Mutating a minibinder against a Flavobacteriaceae GIY-YIG nuclease

The target is a GIY-YIG nuclease family protein from Flavobacteriaceae.

Target sequence: MILPYCVYVLQSEKDLLLYHGYTTNLHNRIINHNRGGTKSTSRRRPLKLIYCEFFLSKKDAKRREMYFKTSQGKRMLKLVLKRTLKEINYPKRKT

Starting binder sequence: DLKDKPNLRIVFIISEKDGKIRVEAGANSDEKNDLDKVVPVKSDDEIEAVKEKIESMPGNLNVSDQLKALLDLQRAIVEKILQ

In silico complex, binder last:
Amino acid sequence: MILPYCVYVLQSEKDLLLYHGYTTNLHNRIINHNRGGTKSTSRRRPLKLIYCEFFLSKKDAKRREMYFKTSQGKRMLKLVLKRTLKEINYPKRKT
Amino acid sequence: DLKDKPNLRIVFIISEKDGKIRVEAGANSDEKNDLDKVVPVKSDDEIEAVKEKIESMPGNLNVSDQLKALLDLQRAIVEKILQ
């Protein structure tokens, strides 16, 4: 009874910037990020989970992942997380 | 049944206030609401119990038990939606 396809967002505690990804096993994926098993985040540890979205449809999850790579998607994500980012002192940037 | 909701998605927003974890949850099953629109989940006793378990844990966001509890929250929400 779980939705298997996940798009997630981490915040680096080192640089305060975001990382987003896709997985079918969020538990193992987050653990692997923080033990240095992912090249793109190994020097940015520790990383904390601030957002995740679970889908029943793989196609919908992949479309969401690709959307977060676009300028529009990044802007939407920052708006949705505005309260959370303020509380965790996300670096303020125009554009 | 779950197969009757092919566009179902569940969103969790995880934040921290005063050293404590907070979790906000939303769900959407409408094909046309694919951006920005996540409807708050109607709660029940099981959903609140799992949420309290998550929010009572130490502030280690990457602890294996916290991640497992987040997945338990997803299950509880799906079961509520399918009632």
């Amino acid at each position: 009874m779980i939705l298997p396809y996940c798009v997630y967002v981490l915040q680096s505690e080192k640089d305060l910037l975001l990382y987003h990804g896709y997985t079918t096993n969020l538990h193992n994926r987050i653990i692997n990020h923080n033990r240095g098993g992912t090249k793109s985040t190994s020097r940015r540890r520790p990383l904390k989970l601030i957002y995740c979205e679970f889908f029943l449809s793989k196609k919908d999850a992949k479309r969401r992942e690709m959307y977060f790579k676009t300028s529009q998607g990044k802007r939407m994500l920052k708006l949705v997380l505005k309260r959370t980012l303020k509380e965790i002192n996300y670096p303020k940037r125009k554009t | 049944d779950l197969k009757d909701k092919p566009n179902l998605r569940i969103v969790f927003i995880i934040s921290e206030k005063d050293g404590k974890i907070r979790v906000e949850a939303g769900a959407n099953s409408d094909e046309k609401n694919d951006l920005d629109k996540v409807v708050p989940v109607k709660s029940d006793d099981e959903i609140e119990a799992v949420k309290e378990k998550i929010e009572s844990m130490p502030g280690n966001l990457n602890v294996s038990d916290q991640l497992k509890a987040l997945l338990d929250l997803q299950r509880a929400i799906v079961e509520k939606i399918l009632q």

The structures and binding effects described here, however plausible, are computed and have not been measured.

The first variant carries K5Y, F12L, E24N and L71F. In the starting design, our reference, strand residue F12 pairs its backbone with target C52 and lies against C52 and F54. Helix residue L71 also meets F54, while K5 and E24 graze target L56 and R83, respectively. The variant ranks about the same, so the reference stands. L12 keeps the same partners, F71 adds target L26, Y5 still grazes L56 and N24 loses touch. Leucine seems tolerable at 12, though the larger F71 could be compensating.

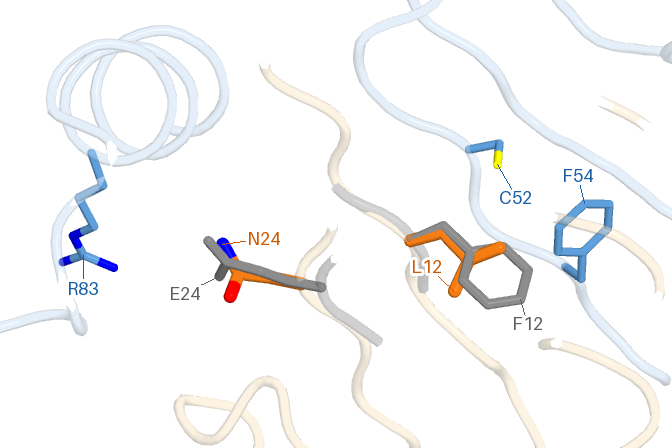
F12L and E24N near target C52, F54 and R83, with old side chains gray, new ones orange and target residues blue. Only one of the repeated predictions is pictured each time, with dashes for its possible hydrogen bonds; the description keeps to bonds found in a majority of the models.

Next come P6V, F12W, L61D and N62Q. Apart from F12, only loop residue P6 reaches the target, brushing L56, S57 and D60. Predicted affinity is far lower, and no reliable complex emerges. Tryptophan may be too bulky beside target C52 and F54, but the loop changes could also disturb the binder.

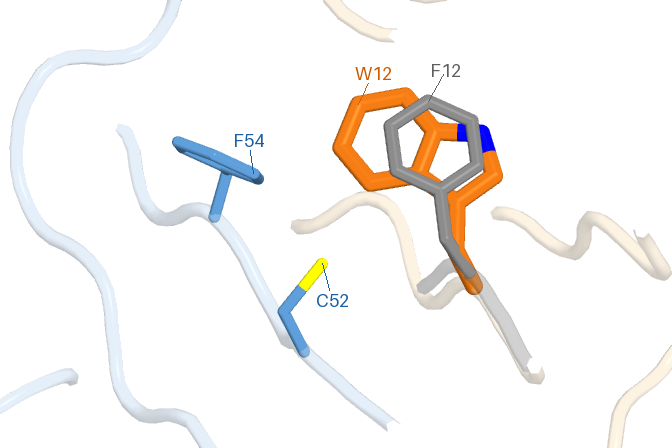
F12W beside target C52 and F54.

The third variant combines L8I, D34K and Q74T. Loop residue L8 touches target L3 and bonds to the L56 backbone, and D34 is free. From the helix, Q74 contacts target I2, L3 and F54 and hydrogen-bonds to the L3 backbone. This one ranks far worse. I8 keeps its backbone bond but loses L3, T74 retains only a nonbonded touch on L3, and K34 finds nothing. A weaker hold on the target's N-terminus is the likely cost.

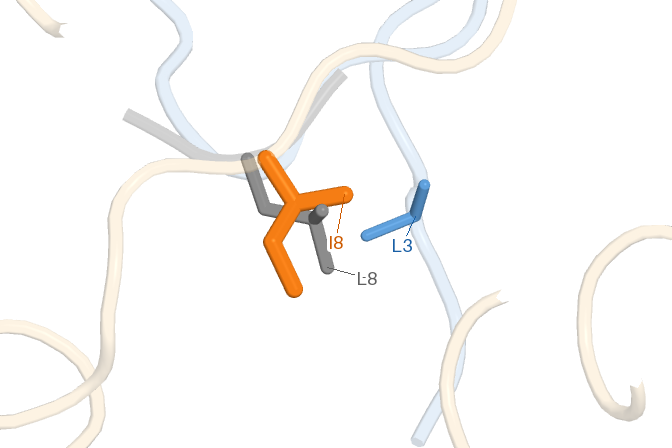
L8I with target L3.

D1S, S15A, E16T and V63I follow. On the strand, S15 rests on target T84 and E16 forms a salt bridge with K48; D1 and V63 have no lasting partner. The variant ranks better and becomes the reference, carrying all four mutations forward. A15 and T16 touch the target only lightly and S1 stays free, but helix residue I63 now reaches target I30. That added hydrophobic contact may explain the gain, and the salt bridge appears dispensable.

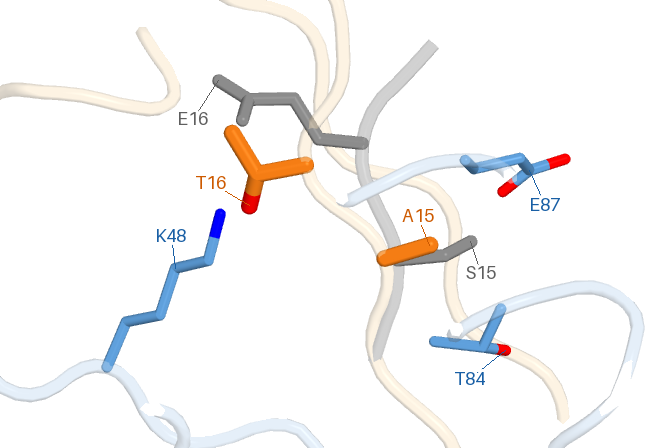
S15A and E16T near target K48, T84 and E87.

Now we have L2K, V11A, F12M and R22K. Besides F12's contacts, L2 lies against target M1 and L56, and V11 against Y51 and E53. R22, on the second strand, bridges to target E87 while sitting against the like-charged R83. Here predicted affinity is lower. M12 keeps its partners, but A11 loses E53, and both lysines disengage. The losses are probably shared, and lysine's charge alone does not reproduce arginine's contacts.

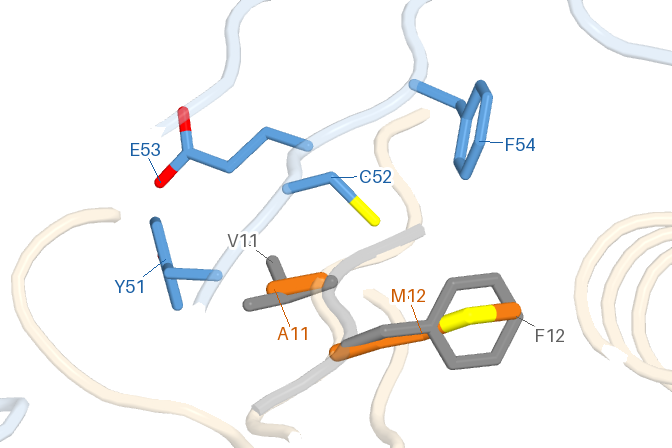
F12M and V11A against target Y51, C52, E53 and F54.

Another variant brings R9E, I10E, I14N and L35M. R9 forms a salt bridge with target E53 and touches F55, near R64. I10 and I14 pair with the backbones of target F54 and I50, while contacting L3 and the L49–I50 stretch, respectively. L35 is unengaged. It ranks far worse, with no dependable binding mode. E9 would face another acid, and polar side chains at 10 and 14 would forfeit hydrophobic packing.

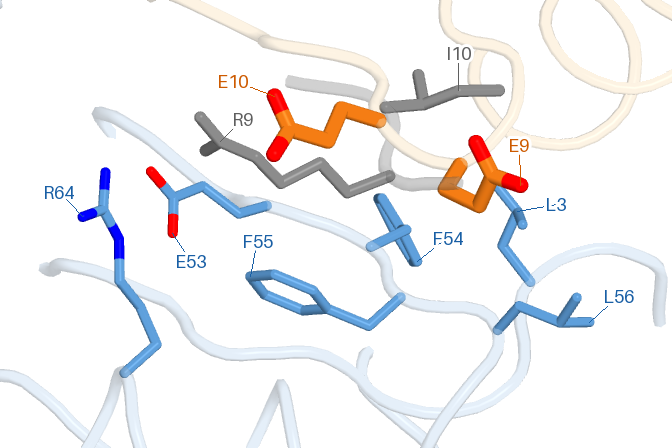
R9E and I10E amid target L3, E53, F54, F55, L56 and R64.

With A15S, I21V, D34N and V78I, the contacts in play are A15's light touch on target T84 and E87, and helix residue V78's contact with L3. I21 and D34 have none. Predicted affinity is essentially unchanged, and the reference stays. I78 extends to target I2 and S15 settles on T84, while binder I13 loses T84. These small shifts may cancel.

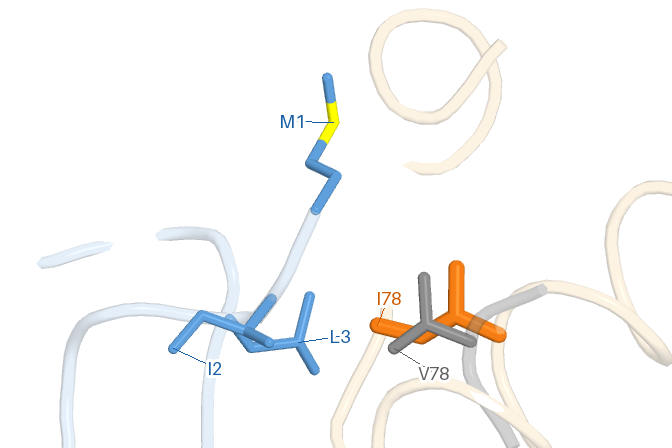
V78I by target M1, I2 and L3.

I10M, F12L, I14M and Q74V alter the strand positions paired with target F54, C52 and I50, along with the glutamine bonded to L3. The result ranks far worse. The strand keeps its partners, but V74 touches target M1 and F54, giving up I2, L3 and the hydrogen bond. That loss is a plausible cause, although methionine may also support a strand less well than β-branched isoleucine.

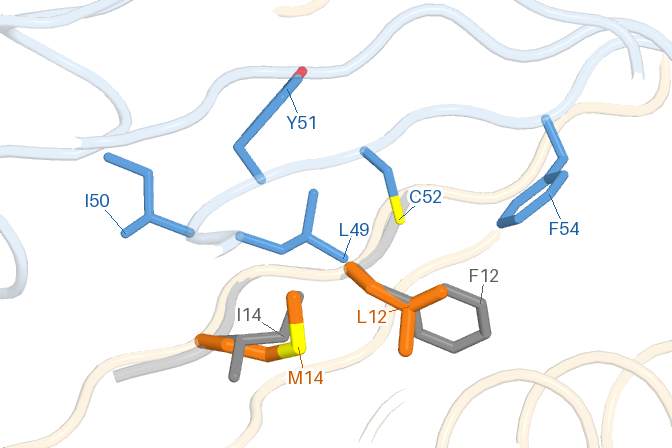
I14M and F12L along target L49, I50, Y51, C52 and F54.

The next set is A15P, K37A, S64R and R75F. A15 sits near target T84 and K37 is free; on the helix, S64 hydrogen-bonds to target H27 and R75 touches I2. Predicted affinity is much lower, and the binder cannot be placed with confidence. Proline lacks a backbone NH and may break the strand, while arginine could crowd H27.

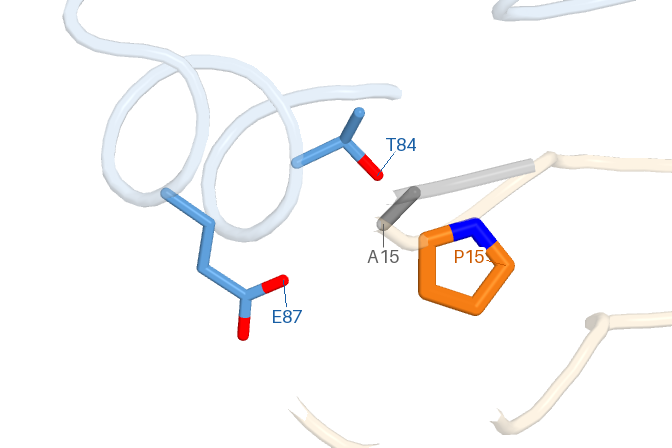
A15P near target T84 and E87.

N33A, E52A and V78I come together next. Binder N33, in a loop, and E52, in the first helix, make no stable target contact, and V78 touches target L3. This variant ranks better, and all three mutations enter the new reference. I78 now spans target M1, I2 and L3, a hydrophobic stretch that suits the larger side chain. Yet V78I brought no net gain in different company, so the alanines may help indirectly, though neither contacts the target.

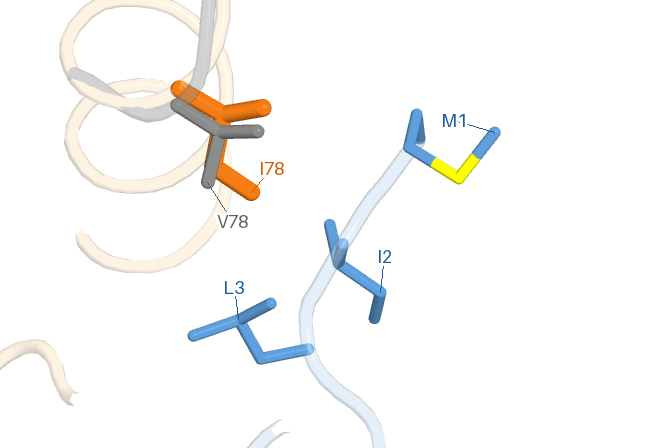
V78I alongside target M1, I2 and L3.

Then come F12Y, A15K, T16E and S64N. In this reference F12 still meets target C52 and F54, A15 rests on T84, T16 makes a backbone hydrogen bond with K48, and S64 bonds to H27. The variant ranks worse. Y12 and N64 preserve their contacts, but K15 and E16 only skim their partners, and binder I13 loses target L81. This end of the strand may sit less snugly with long charged side chains.

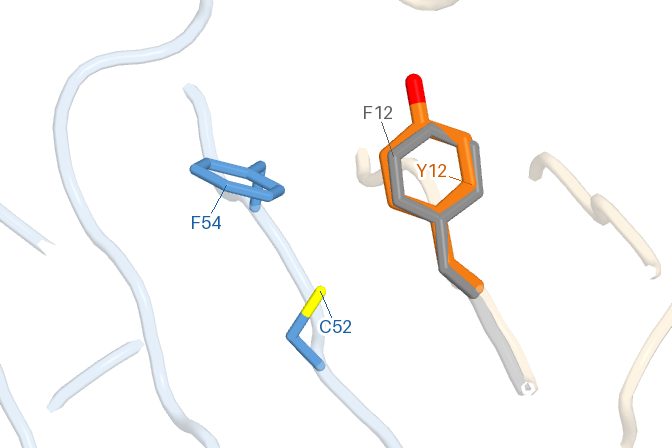
F12Y with target C52 and F54.

In L8F, I10Y, R22N and D36V, the first two positions touch target L3 and R22 bridges to E87. Loop residue D36 now forms a salt bridge with target R64, hydrogen-bonds to Y67 and touches M76. Predicted affinity is far lower, without a credible bound arrangement. The aromatics may overfill the space around L3, and neither N22 nor V36 can make a salt bridge.

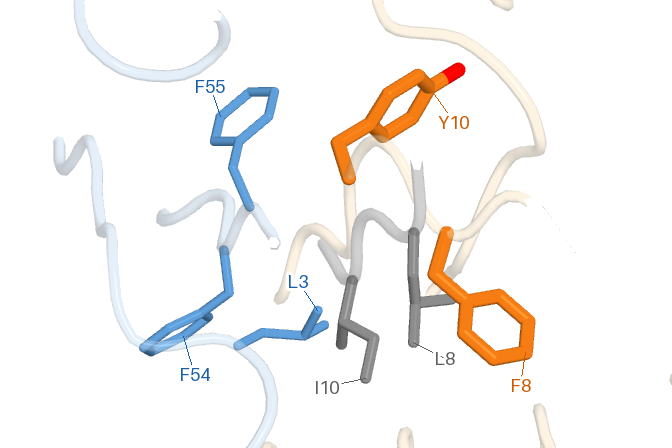
L8F and I10Y near target L3, F54 and F55.

L2S, F12D and S64H replace residues touching target M1 and L3, C52 and F54, and H27, respectively. Again the variant ranks far worse, and its placement is uncertain. Burying aspartate against the nonpolar C52 and F54 is the likeliest problem, though it is not tested alone.

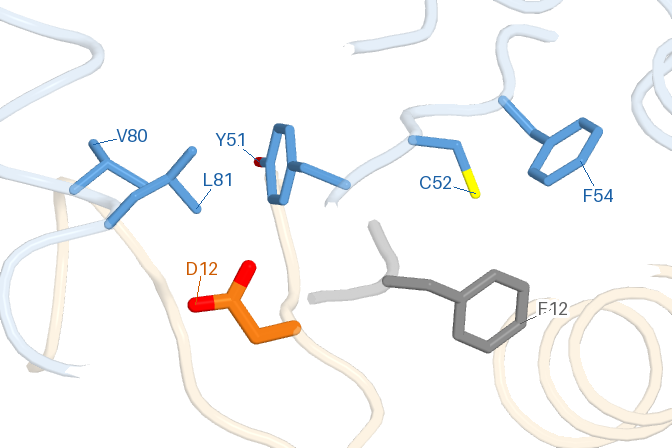
F12D among target Y51, C52, F54, V80 and L81.

The following variant has F12M, R22L, D36I and L67Y. It changes F12's packing, the salt bridges to target E87 and R64, and a helix leucine lying against H27 and I30. Predicted affinity ends up much lower. M12 keeps its partners, L22 finds target I88, I36 meets Y51, M76 and V80, and Y67 trades I30 for L26. The new nonpolar contacts apparently cannot repay the lost polar bonds, which include binder T16's to K48.

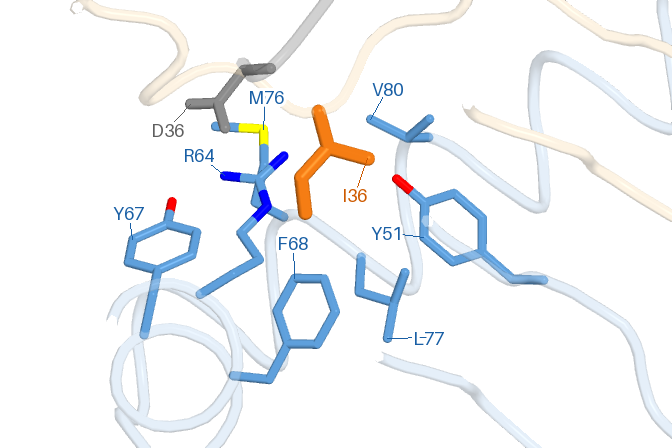
D36I surrounded by target Y51, R64, Y67, F68, M76, L77 and V80.

Consider L8E, V11I, R22F and L67F, where the original residues contact target L3, Y51 and E53, R83 and E87, and H27 and I30, in that order. It ranks far worse and yields no trustworthy complex. Placing a charge beside L3 and removing the bridge to E87 could both hurt; the modest V11I cannot be judged separately.

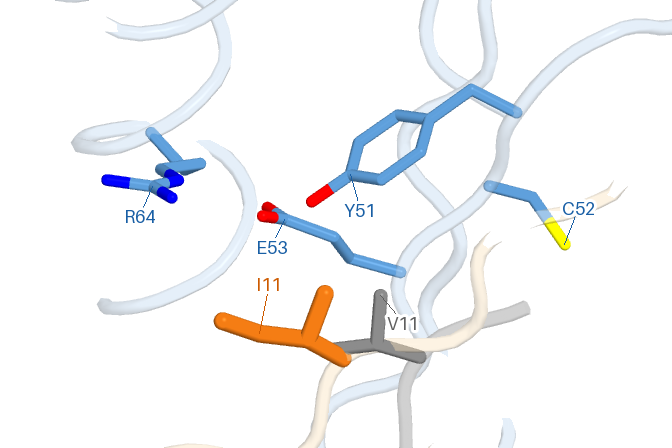
V11I near target Y51, C52, E53 and R64.

L2I, K5R and Q74L act where L2 touches target M1 and L3, K5 grazes L56, and Q74 bonds to the L3 backbone. Predicted affinity is lower. Binder I2 shifts to target I2 and L56, R5 still grazes L56, and L74 keeps only F54. As with threonine and valine, the missing glutamine hydrogen bond is a likely contributor.

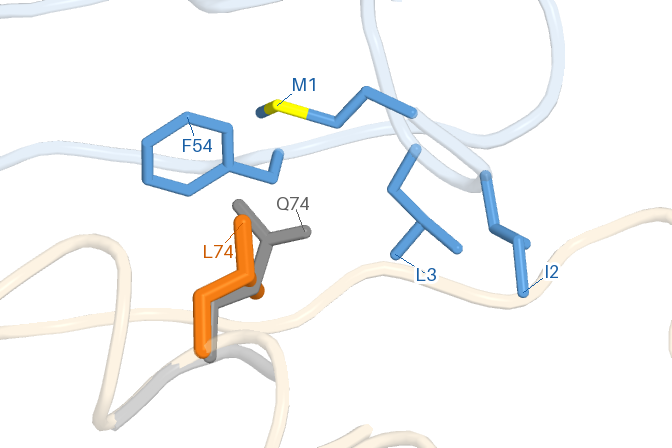
Q74L with target M1, I2, L3 and F54.

The best design is therefore the current reference, with D1S, S15A, E16T, N33A, E52A, V63I and V78I. It ranks better than the start, and its interface is predicted with confidence.

Final binder sequence: SLKDKPNLRIVFIIATKDGKIRVEAGANSDEKADLDKVVPVKSDDEIEAVKAKIESMPGNLNISDQLKALLDLQRAIIEKILQ

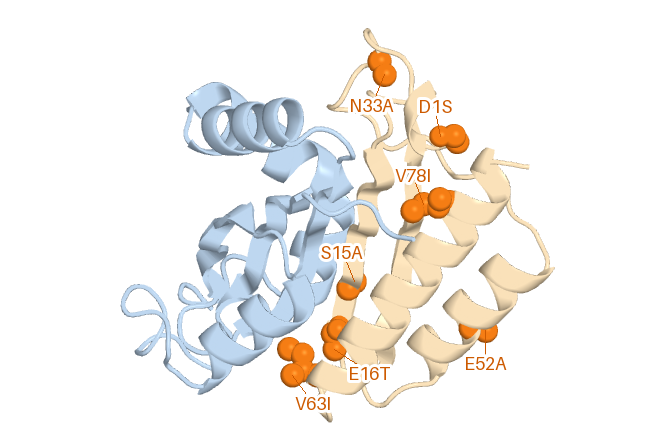
The whole final complex, with the target pale blue, the binder pale orange and side chains that differ from the start as orange spheres.

For this target, the predictions favor a binder strand paired with I50, C52 and F54. It carries hydrophobic I10, V11, F12, I13 and I14, with R9 facing target E53 and small residues at 15 and 16. Leucines at binder positions 2 and 8 and isoleucine at 78 cover the target's N-terminus, where Q74 supplies a hydrogen bond. Binder I63 and L67 meet target I30, S64 bonds to H27, and L71 lies against F54. Binder R22 and D36 complement target E87 and R64.

Since mutations come in groups, individual preferences remain inferences. Still, the predictions argue against charges or extra bulk at 8, 10 and 12, proline in the strand, and replacing R22, D36 or Q74 with nonpolar residues.